Mutational analysis of a nanobody designed against RecU

The target was the Holliday junction resolvase RecU from Eubacteriales.

Target sequence: MSNKSTGTAFEREFSQMLSDNGFWAHCLSDNRNGQPFDVIAARNGATYVFDCKDCQGDAFLLSRIEENQHNAMTLWSMTGNKQGLFVVRIQETVIIVPHRMLTIMKENGSKQVRYKELLRCGRTFNQWMEHQNKLDKQVTQCR

Starting nanobody, numbered sequentially along the chain: QVQLQESGGGLVQPGGSLRLSCAASGTPISLLEMGWYRQAPGKERELVASIFNNGSTKYAESVEGRFTISRDNVKNTLYLQMNSLKPEDTAMYYCRDLIFDSWGQGTQVTVSS

Computed backbone of the complex, before any changes:
Amino acid sequence: MSNKSTGTAFEREFSQMLSDNGFWAHCLSDNRNGQPFDVIAARNGATYVFDCKDCQGDAFLLSRIEENQHNAMTLWSMTGNKQGLFVVRIQETVIIVPHRMLTIMKENGSKQVRYKELLRCGRTFNQWMEHQNKLDKQVTQCR
Amino acid sequence: QVQLQESGGGLVQPGGSLRLSCAASGTPISLLEMGWYRQAPGKERELVASIFNNGSTKYAESVEGRFTISRDNVKNTLYLQMNSLKPEDTAMYYCRDLIFDSWGQGTQVTVSS
Repeated sequence: MSNKSTGTAFEREFSQMLSDNGFWAHCLSDNRNGQPFDVIAARNGATYVFDCKDCQGDAFLLSRIEENQHNAMTLWSMTGNKQGLFVVRIQETVIIVPHRMLTIMKENGSKQVRYKELLRCGRTFNQWMEHQNKLDKQVTQCR
Repeated sequence: QVQLQESGGGLVQPGGSLRLSCAASGTPISLLEMGWYRQAPGKERELVASIFNNGSTKYAESVEGRFTISRDNVKNTLYLQMNSLKPEDTAMYYCRDLIFDSWGQGTQVTVSS
């Protein structure tokens, strides 16, 4: 199978959401062995990687975090970049969850995270954008 | 997500003690990894102490043996016990959540005679 296919519709939608908010964003192409990240984006000197998970029910199964994705996120964090992020669309809401949060929940024995708990252990897209705008102000105005 | 608010700073004499508090809301502190940072005038912000999810801790060399980081999961609060304070410890102290990369507003500690 060729690696010429584009990402899923959700990956493209999320990439567009980032672009609409002033990020340079790019969907990584599928490859034959799976991809470590779905979207890479940058703004104001910071680079982010995302893995997108589109959920049809009210629970995100932690088994959907594949070992290659976990390992890629771990390696990414060791480069001095901000940790990788999981973008979970669930109940028509986009929730951004840090890789480390999901790792902690899995280590604590959780098998899944329901919608209401994702709201507590992550950020909605709007909350995440508010945080990003706060960070940008600190960088540009920090003495 | 999480919001953080520090308290407990103040003026203290050399050799004295203070306990800083950082109240967290939004996320149980038992799920977080957190730290204390400080920034003296004209200097870069530096790590003072960290506490990880498994309870392990890490300290800057300059404060090891004098400062103790701890948490209270019931009160959802992070603490920094600072003993044997020195003028060099004078700084604005910040609480930070390492998971969401959130910062508190800071609390001033001033050590002078």

All structures and binding outcomes described here were predicted by computer rather than measured.

Trial 1. The starting design, which served as the first reference, received L98K/I99P/S102T in CDR3. Binder L98 had grazed target Q83, I99 had made a backbone hydrogen bond to Q83 and packed against target P98, R100 and M101, and S102 had hydrogen-bonded to target R123. Predicted binding was far weaker, and the mutations were dropped. No reliable pose emerged. Proline may have distorted the loop backbone, although its effect was not isolated.

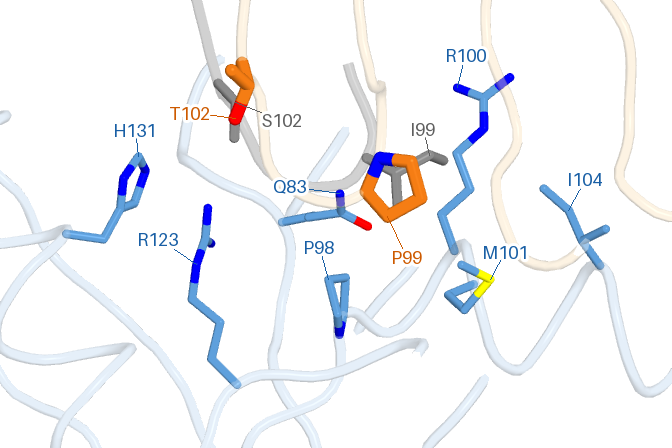
I99P and S102T near target Q83, P98, M101 and R123, with old side chains in gray, new ones in orange and target residues in blue. Here and below, any dashes link polar atoms that lie close in one sampled model; the text follows the consensus of the predictions, so the two can differ.

Trial 2. T27E/N53W/F100E altered all three binder loops. T27 had hydrogen-bonded to the backbone of target R120, N53 had rested on target I104, and F100 had lain against target P98, M101 and C121 to R123. Computed binding went down sharply. The nanobody adopted a different pose, with E27 forming a salt bridge to target R123 and W53 covering a patch around target M105, while E100 only brushed target Q83. A carboxylate probably suited the largely nonpolar site of F100 poorly.

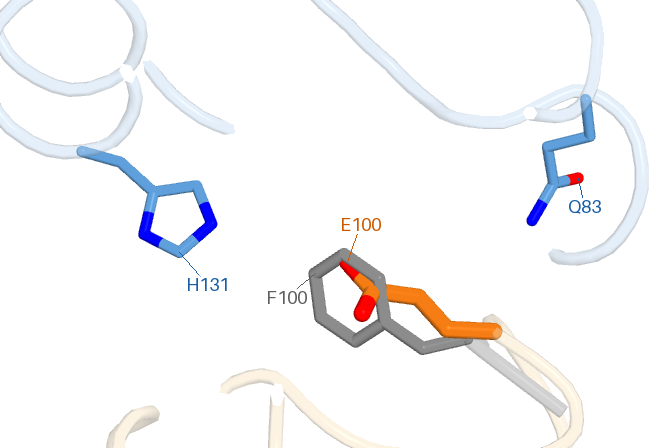
F100E beside target Q83 and H131, with the reference superimposed on the variant's pose.

Trial 3. F100I/D101Y/S102D replaced consecutive CDR3 residues. Between the packing of F100 and the hydrogen bond of S102, binder D101 had formed a salt bridge with target K82 and a backbone hydrogen bond to target H131. The variant ranked far worse and could not be placed reliably on RecU. Losing the salt bridge while reshaping the adjacent packing may have removed too much support.

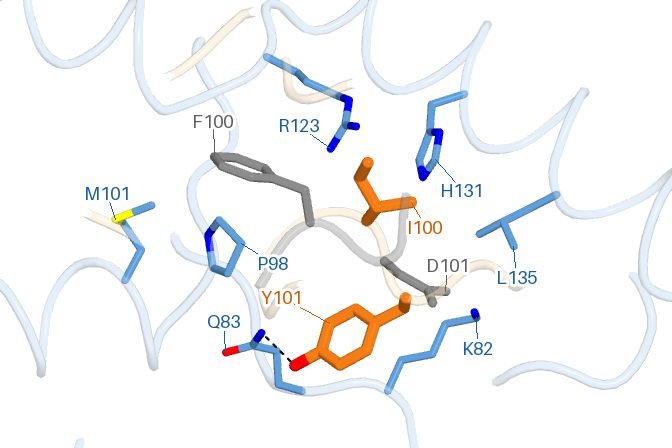
F100I and D101Y among target K82, P98, M101, R123 and H131.

Trial 4. I99E/D101G/S102G changed the binder residues that had met the target's P98 to M101 stretch, K82 and R123, respectively. Predicted affinity was much lower. No dependable complex was obtained, but glutamate would have put charge against a partly hydrophobic surface, and the glycines would have removed polar side chains and probably loosened the loop.

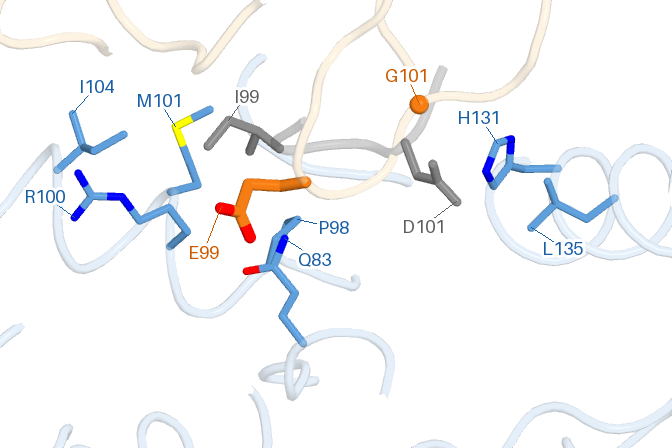
I99E and D101G overlaid on the reference pose, near target P98, R100, M101 and H131.

Trial 5. L31M/D101G/S102E combined a change at binder L31, a CDR1 residue that had leaned on target M101, with replacement of the partners of target K82 and R123. Together they were predicted to impair binding severely, and the binding mode was left uncertain. Methionine retained the nonpolar character of leucine, yet any of the three mutations could have been responsible.

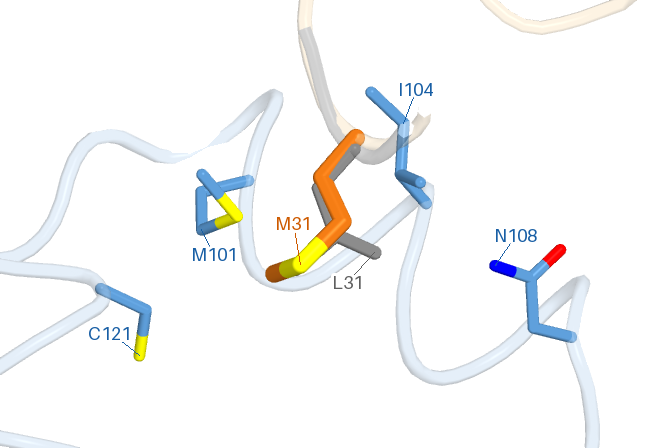
L31M overlaid on the reference pose, with target M101, I104, N108 and C121.

Trial 6. In T27W/E33W/F100A, tryptophans replaced binder T27, which had bonded to the backbone of target R120, and E33, which had formed a salt bridge with target R100. Alanine replaced the ring lying on target P98 and M101. Computed binding fell steeply, with no trustworthy pose. The simultaneous loss of polar anchors and hydrophobic packing was a plausible cause.

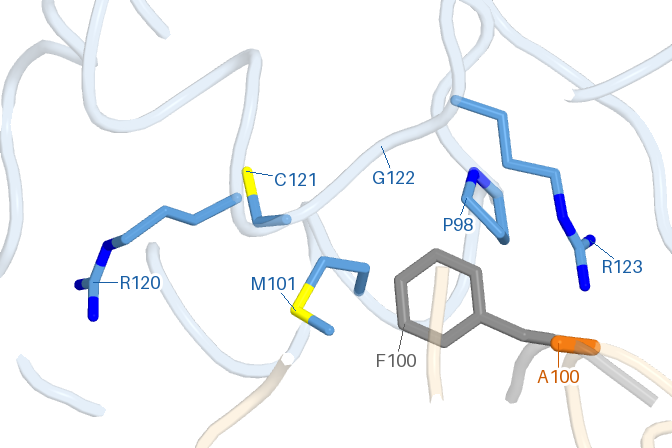
F100A overlaid on the reference pose, facing target P98, M101 and R120 to R123.

Trial 7. F100W/D101R/S102Y enlarged the binder side chains that had contacted the target's P98 patch, K82 and R123. Predicted binding was weaker. W100 kept most of the packing and reached target I96, and Y102 lay against target R123 and H131, but R101 scarcely met target N81 and K82. Binder Q1, in the framework, also lost its hydrogen bonds to target R120, G122 and R123. The added packing apparently did not repay these losses and the missing salt bridge.

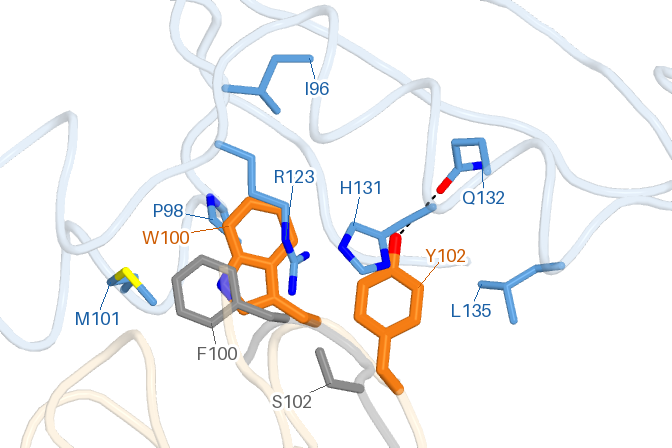
F100W and S102Y with target I96, P98, M101, R123 and H131.

Trial 8. T27G/D101N/S102D removed the binder side chain bonded to target R120, neutralized the partner of target K82 and made the partner of target R123 acidic. This combination ranked far below the reference and gave no credible pose. Moving the negative charge one residue along the loop seemingly could not replace the original polar contacts, although the glycine may also have contributed.

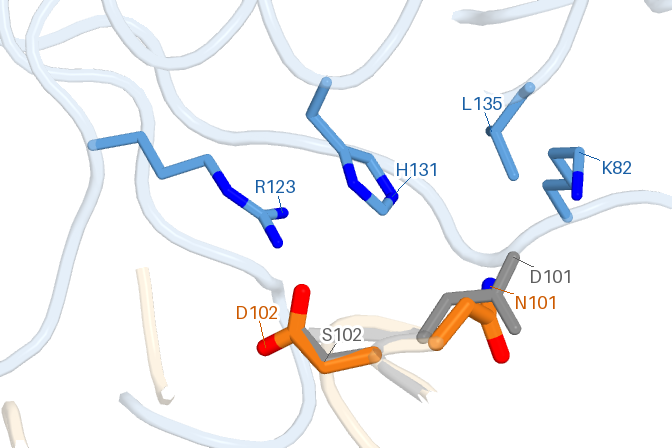
D101N and S102D overlaid on the reference pose, near target K82, R123 and H131.

Trial 9. D101Y alone replaced the binder aspartate paired with target K82. Predicted affinity was lower. The tyrosine settled against target L135, giving up both the salt bridge and the backbone bond to target H131, while binder Q1 and F100 lost hydrogen bonds to target R123. This suggested that an acid facing the lysine was worth more than aromatic packing nearby.

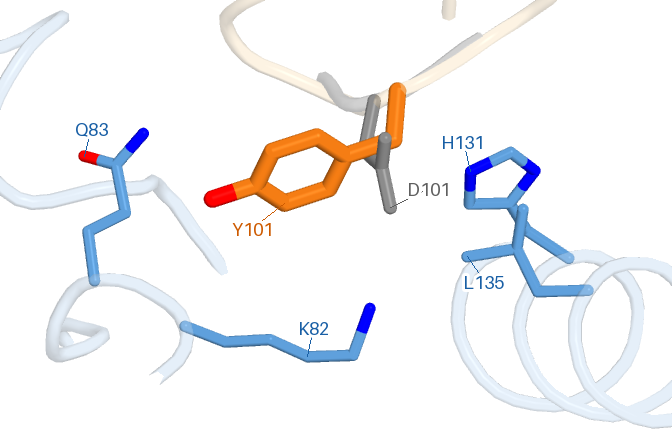
D101Y beside target K82, Q83, H131 and L135.

Trial 10. L31V/L98S/D101T shortened the binder leucines that had rested on target M101 and skimmed target Q83, and removed the charge facing target K82. Predicted binding was much weaker. No pose was secure enough to interpret, though loss of the acid may have contributed, as in trial 9.

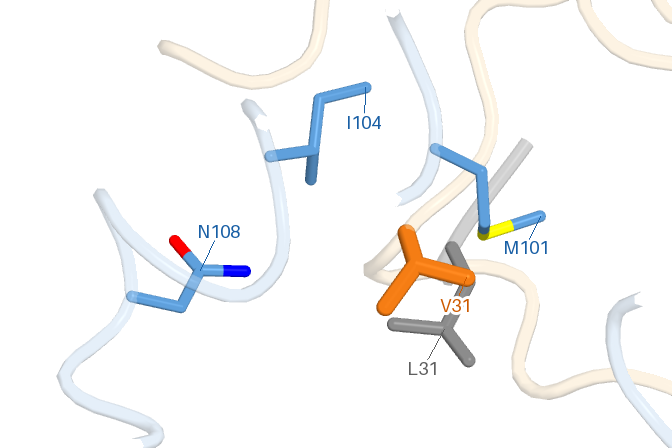
L31V, from the triple mutant, with target M101, I104 and N108.

Trial 11. L31V was then tested by itself, trimming the binder's contact with target M101. Computed binding dropped greatly, so the starting design remained the reference. Without a reliable complex, the contacts could not explain so large an effect. Valine is shorter than leucine and branches closer to the backbone, so it may have failed to reach the target helix or altered the shape of CDR1.

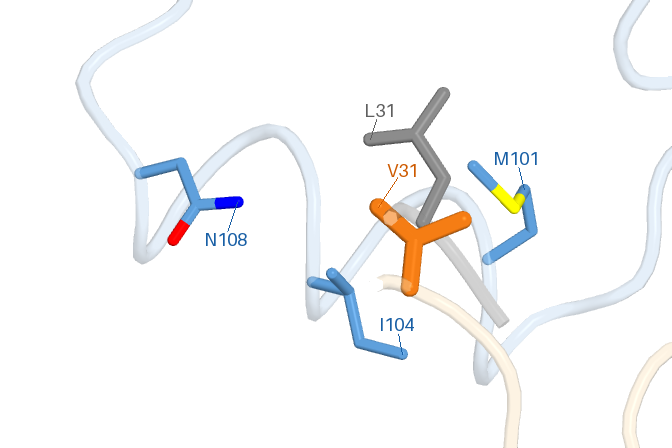
The single mutation L31V with target M101, I104 and N108.

Trial 12. F52R/L98T/D101E changed binder F52, which had no persistent target contact, L98, at the edge of target Q83, and D101, the partner of target K82. Predicted affinity was higher, and the variant became the reference. R52 still made no lasting contact, T98 still only grazed target Q83, and E101 kept the salt bridge without the backbone bond to target H131. The longer acid may have met the lysine more comfortably, but the contacts did not clearly explain the gain, and no mutation could be credited alone.

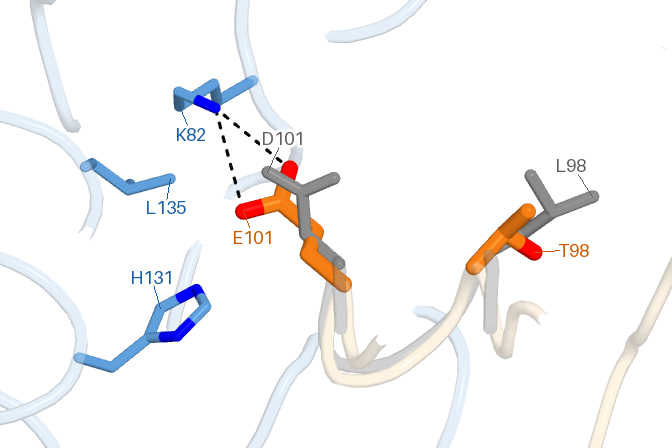
D101E and L98T with target K82, H131 and L135.

Trial 13. N53M/F100Y/E101Q altered the binder's contact with target I104, its ring on target P98 and M101, and its salt bridge to target K82. The set was predicted to impair binding heavily and was discarded. No convincing pose was found. Glutamine has the length of glutamate without its charge, so the result was consistent with a need for an acid, although the other changes could also have mattered.

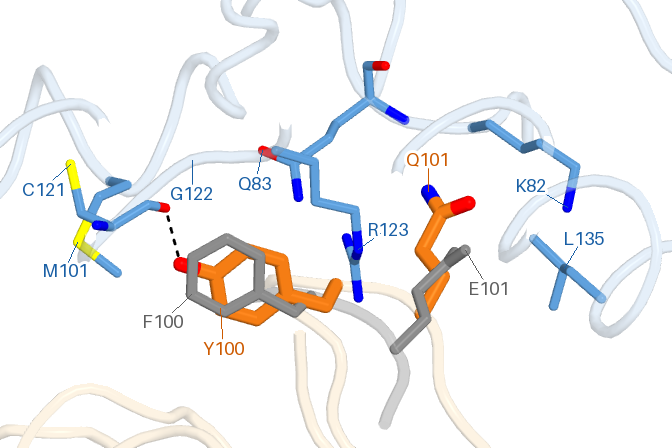
F100Y and E101Q near target K82, M101, C121 and R123.

Trial 14. F100L exchanged the binder ring that had spanned target P98, M101 and C121 to R123 for a smaller aliphatic group. Computed binding went up, and the mutation was carried forward. L100 packed against only target P98 and M101, with backbone hydrogen bonds to target R123 and H131. Binder T27 gained contact with target C121, and binder L31 shifted from target M101 to M105. Leucine perhaps preserved the essential hydrophobic contact while letting CDR1 settle more favorably.

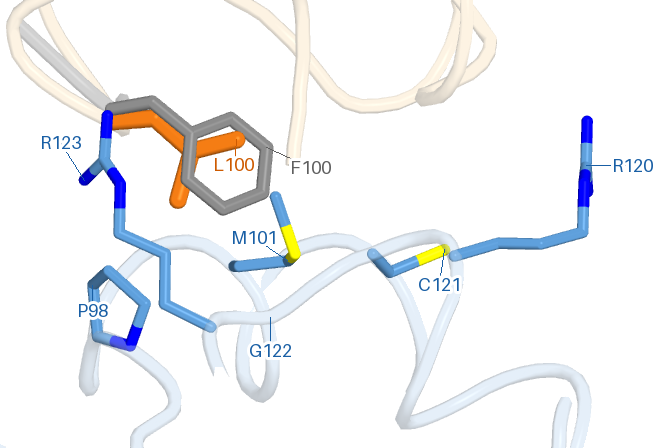
F100L facing target P98, M101 and R120 to R123.

Trial 15. N53S/I99V/L100Y changed the binder residue on target I104 and the hydrophobic pair on target P98 and M101. The variant ranked much worse and was not kept. S53 hydrogen-bonded to target R100 and Y100 to the backbone of target C121, while V99 kept its packing but lost the backbone bond to target Q83. Binder Q1 lost its bonds to target G122 and R123, and binder R96 came close to target K82. These losses and the repulsion between like charges probably outweighed the new bonds.

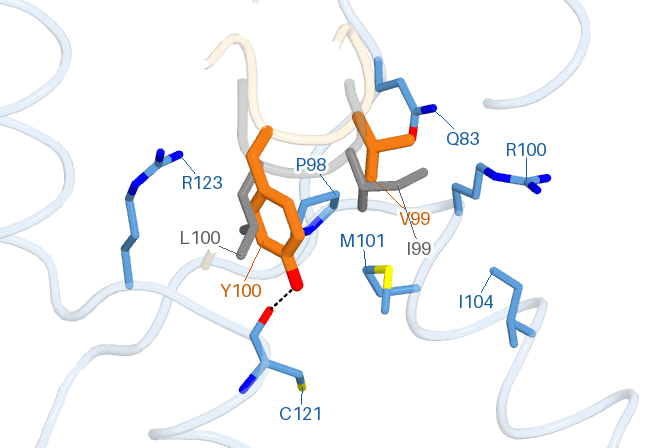
L100Y and I99V among target Q83, P98, M101, C121 and R123.

Trial 16. S102R replaced the binder serine that had hydrogen-bonded to target R123. Predicted binding weakened, leaving the reference unchanged. R102 made only glancing contact with that arginine, and binder Q1 lost its bonds to target R120, G122 and R123, although hydrogen bonds appeared elsewhere. A long, positive side chain beside target R123 probably unsettled the nanobody's N-terminus.

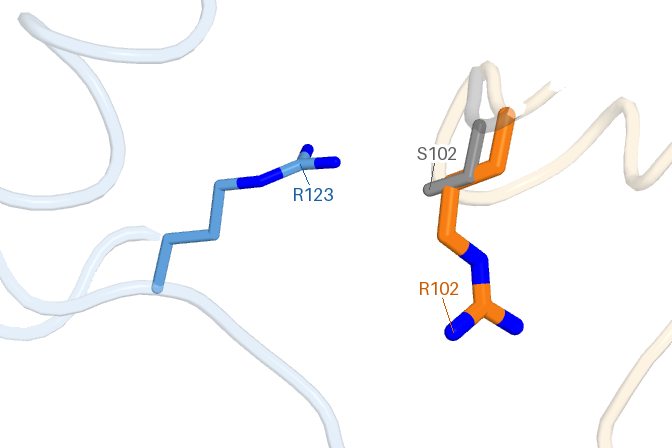
S102R next to target R123.

Trial 17. S30M/L31Y/N53S modified CDR1 and CDR2, where binder S30 had lightly touched target I104 and N108, L31 had lain on target M105, and N53 on target I104. The combination was predicted to improve binding and became the reference. Y31 contacted target C121 as well as M105, whereas M30 and S53 kept their predecessors' contacts. Broader packing by the tyrosine was a reasonable explanation, though it was not tested separately.

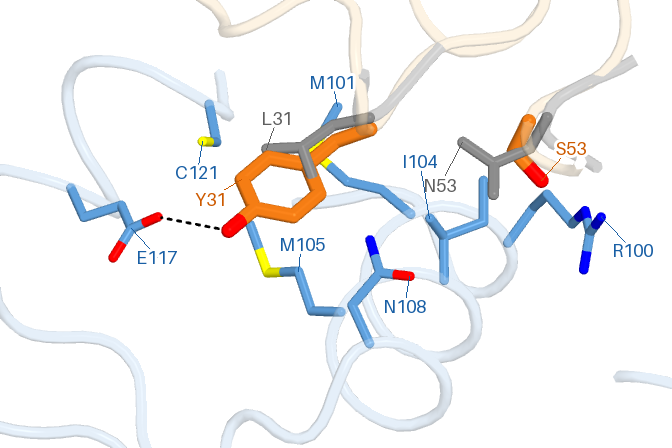
L31Y and N53S with target M101, I104, M105 and C121.

Trial 18. G26W/I99Y/S102G replaced binder G26, which had made a backbone hydrogen bond to target R120, I99, seated on target P98, R100 and M101, and S102, the partner of target R123. Predicted affinity was far lower, and the reference stood. The variant had no well-defined pose. The aromatic groups may have crowded closely fitted sites, while glycine removed a hydrogen-bonding hydroxyl.

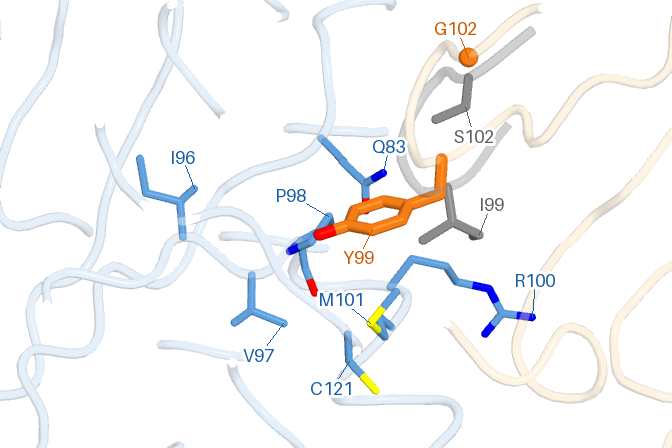
I99Y and S102G overlaid on the reference pose, near target Q83, P98, R100 and M101.

The best design was that of trial 17, which carried S30M/L31Y/F52R/N53S/L98T/F100L/D101E. It ranked far better than the starting nanobody, and its interface was predicted with confidence.

Final sequence: QVQLQESGGGLVQPGGSLRLSCAASGTPIMYLEMGWYRQAPGKERELVASIRSNGSTKYAESVEGRFTISRDNVKNTLYLQMNSLKPEDTAMYYCRDTILESWGQGTQVTVSS

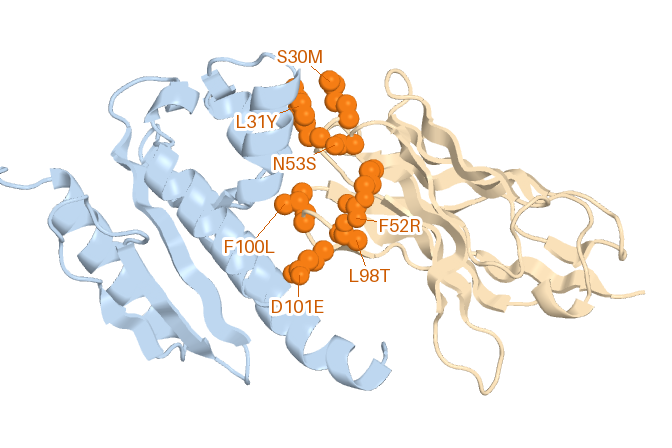
The final complex, with RecU in pale blue, the nanobody in pale orange and the side chains that differ from the start as orange spheres.

Taken together, the predictions favored a CDR3 with two aliphatic residues followed by an acid and a small polar residue. Binder I99 and L100 covered target P98 and M101 while making backbone hydrogen bonds to target Q83 and R123, and leucine was preferred to phenylalanine at position 100. Binder position 101 was best served by a carboxylate facing target K82, and position 102 by a serine bonded to target R123. Outside CDR3, the favored designs placed leucine or tyrosine at binder position 31, against the target helix bearing M101 and M105, and a small polar residue at position 53, against target I104. They also retained the salt bridge from binder E33 to target R100 and the hydrogen bonds from binder Q1, G26 and T27 to the target's R120 to R123 segment, although these residues were never varied individually.

The clearest substitutions to avoid, each predicted to weaken binding by itself, were valine at binder position 31, tyrosine at 101 and arginine at 102. With less certainty, the combined mutations also argued against replacing binder I99, putting a charged residue or a larger aromatic at 100, removing the acid at 101, or adding new contacts at the expense of the hydrogen bonds made by the binder's N-terminus.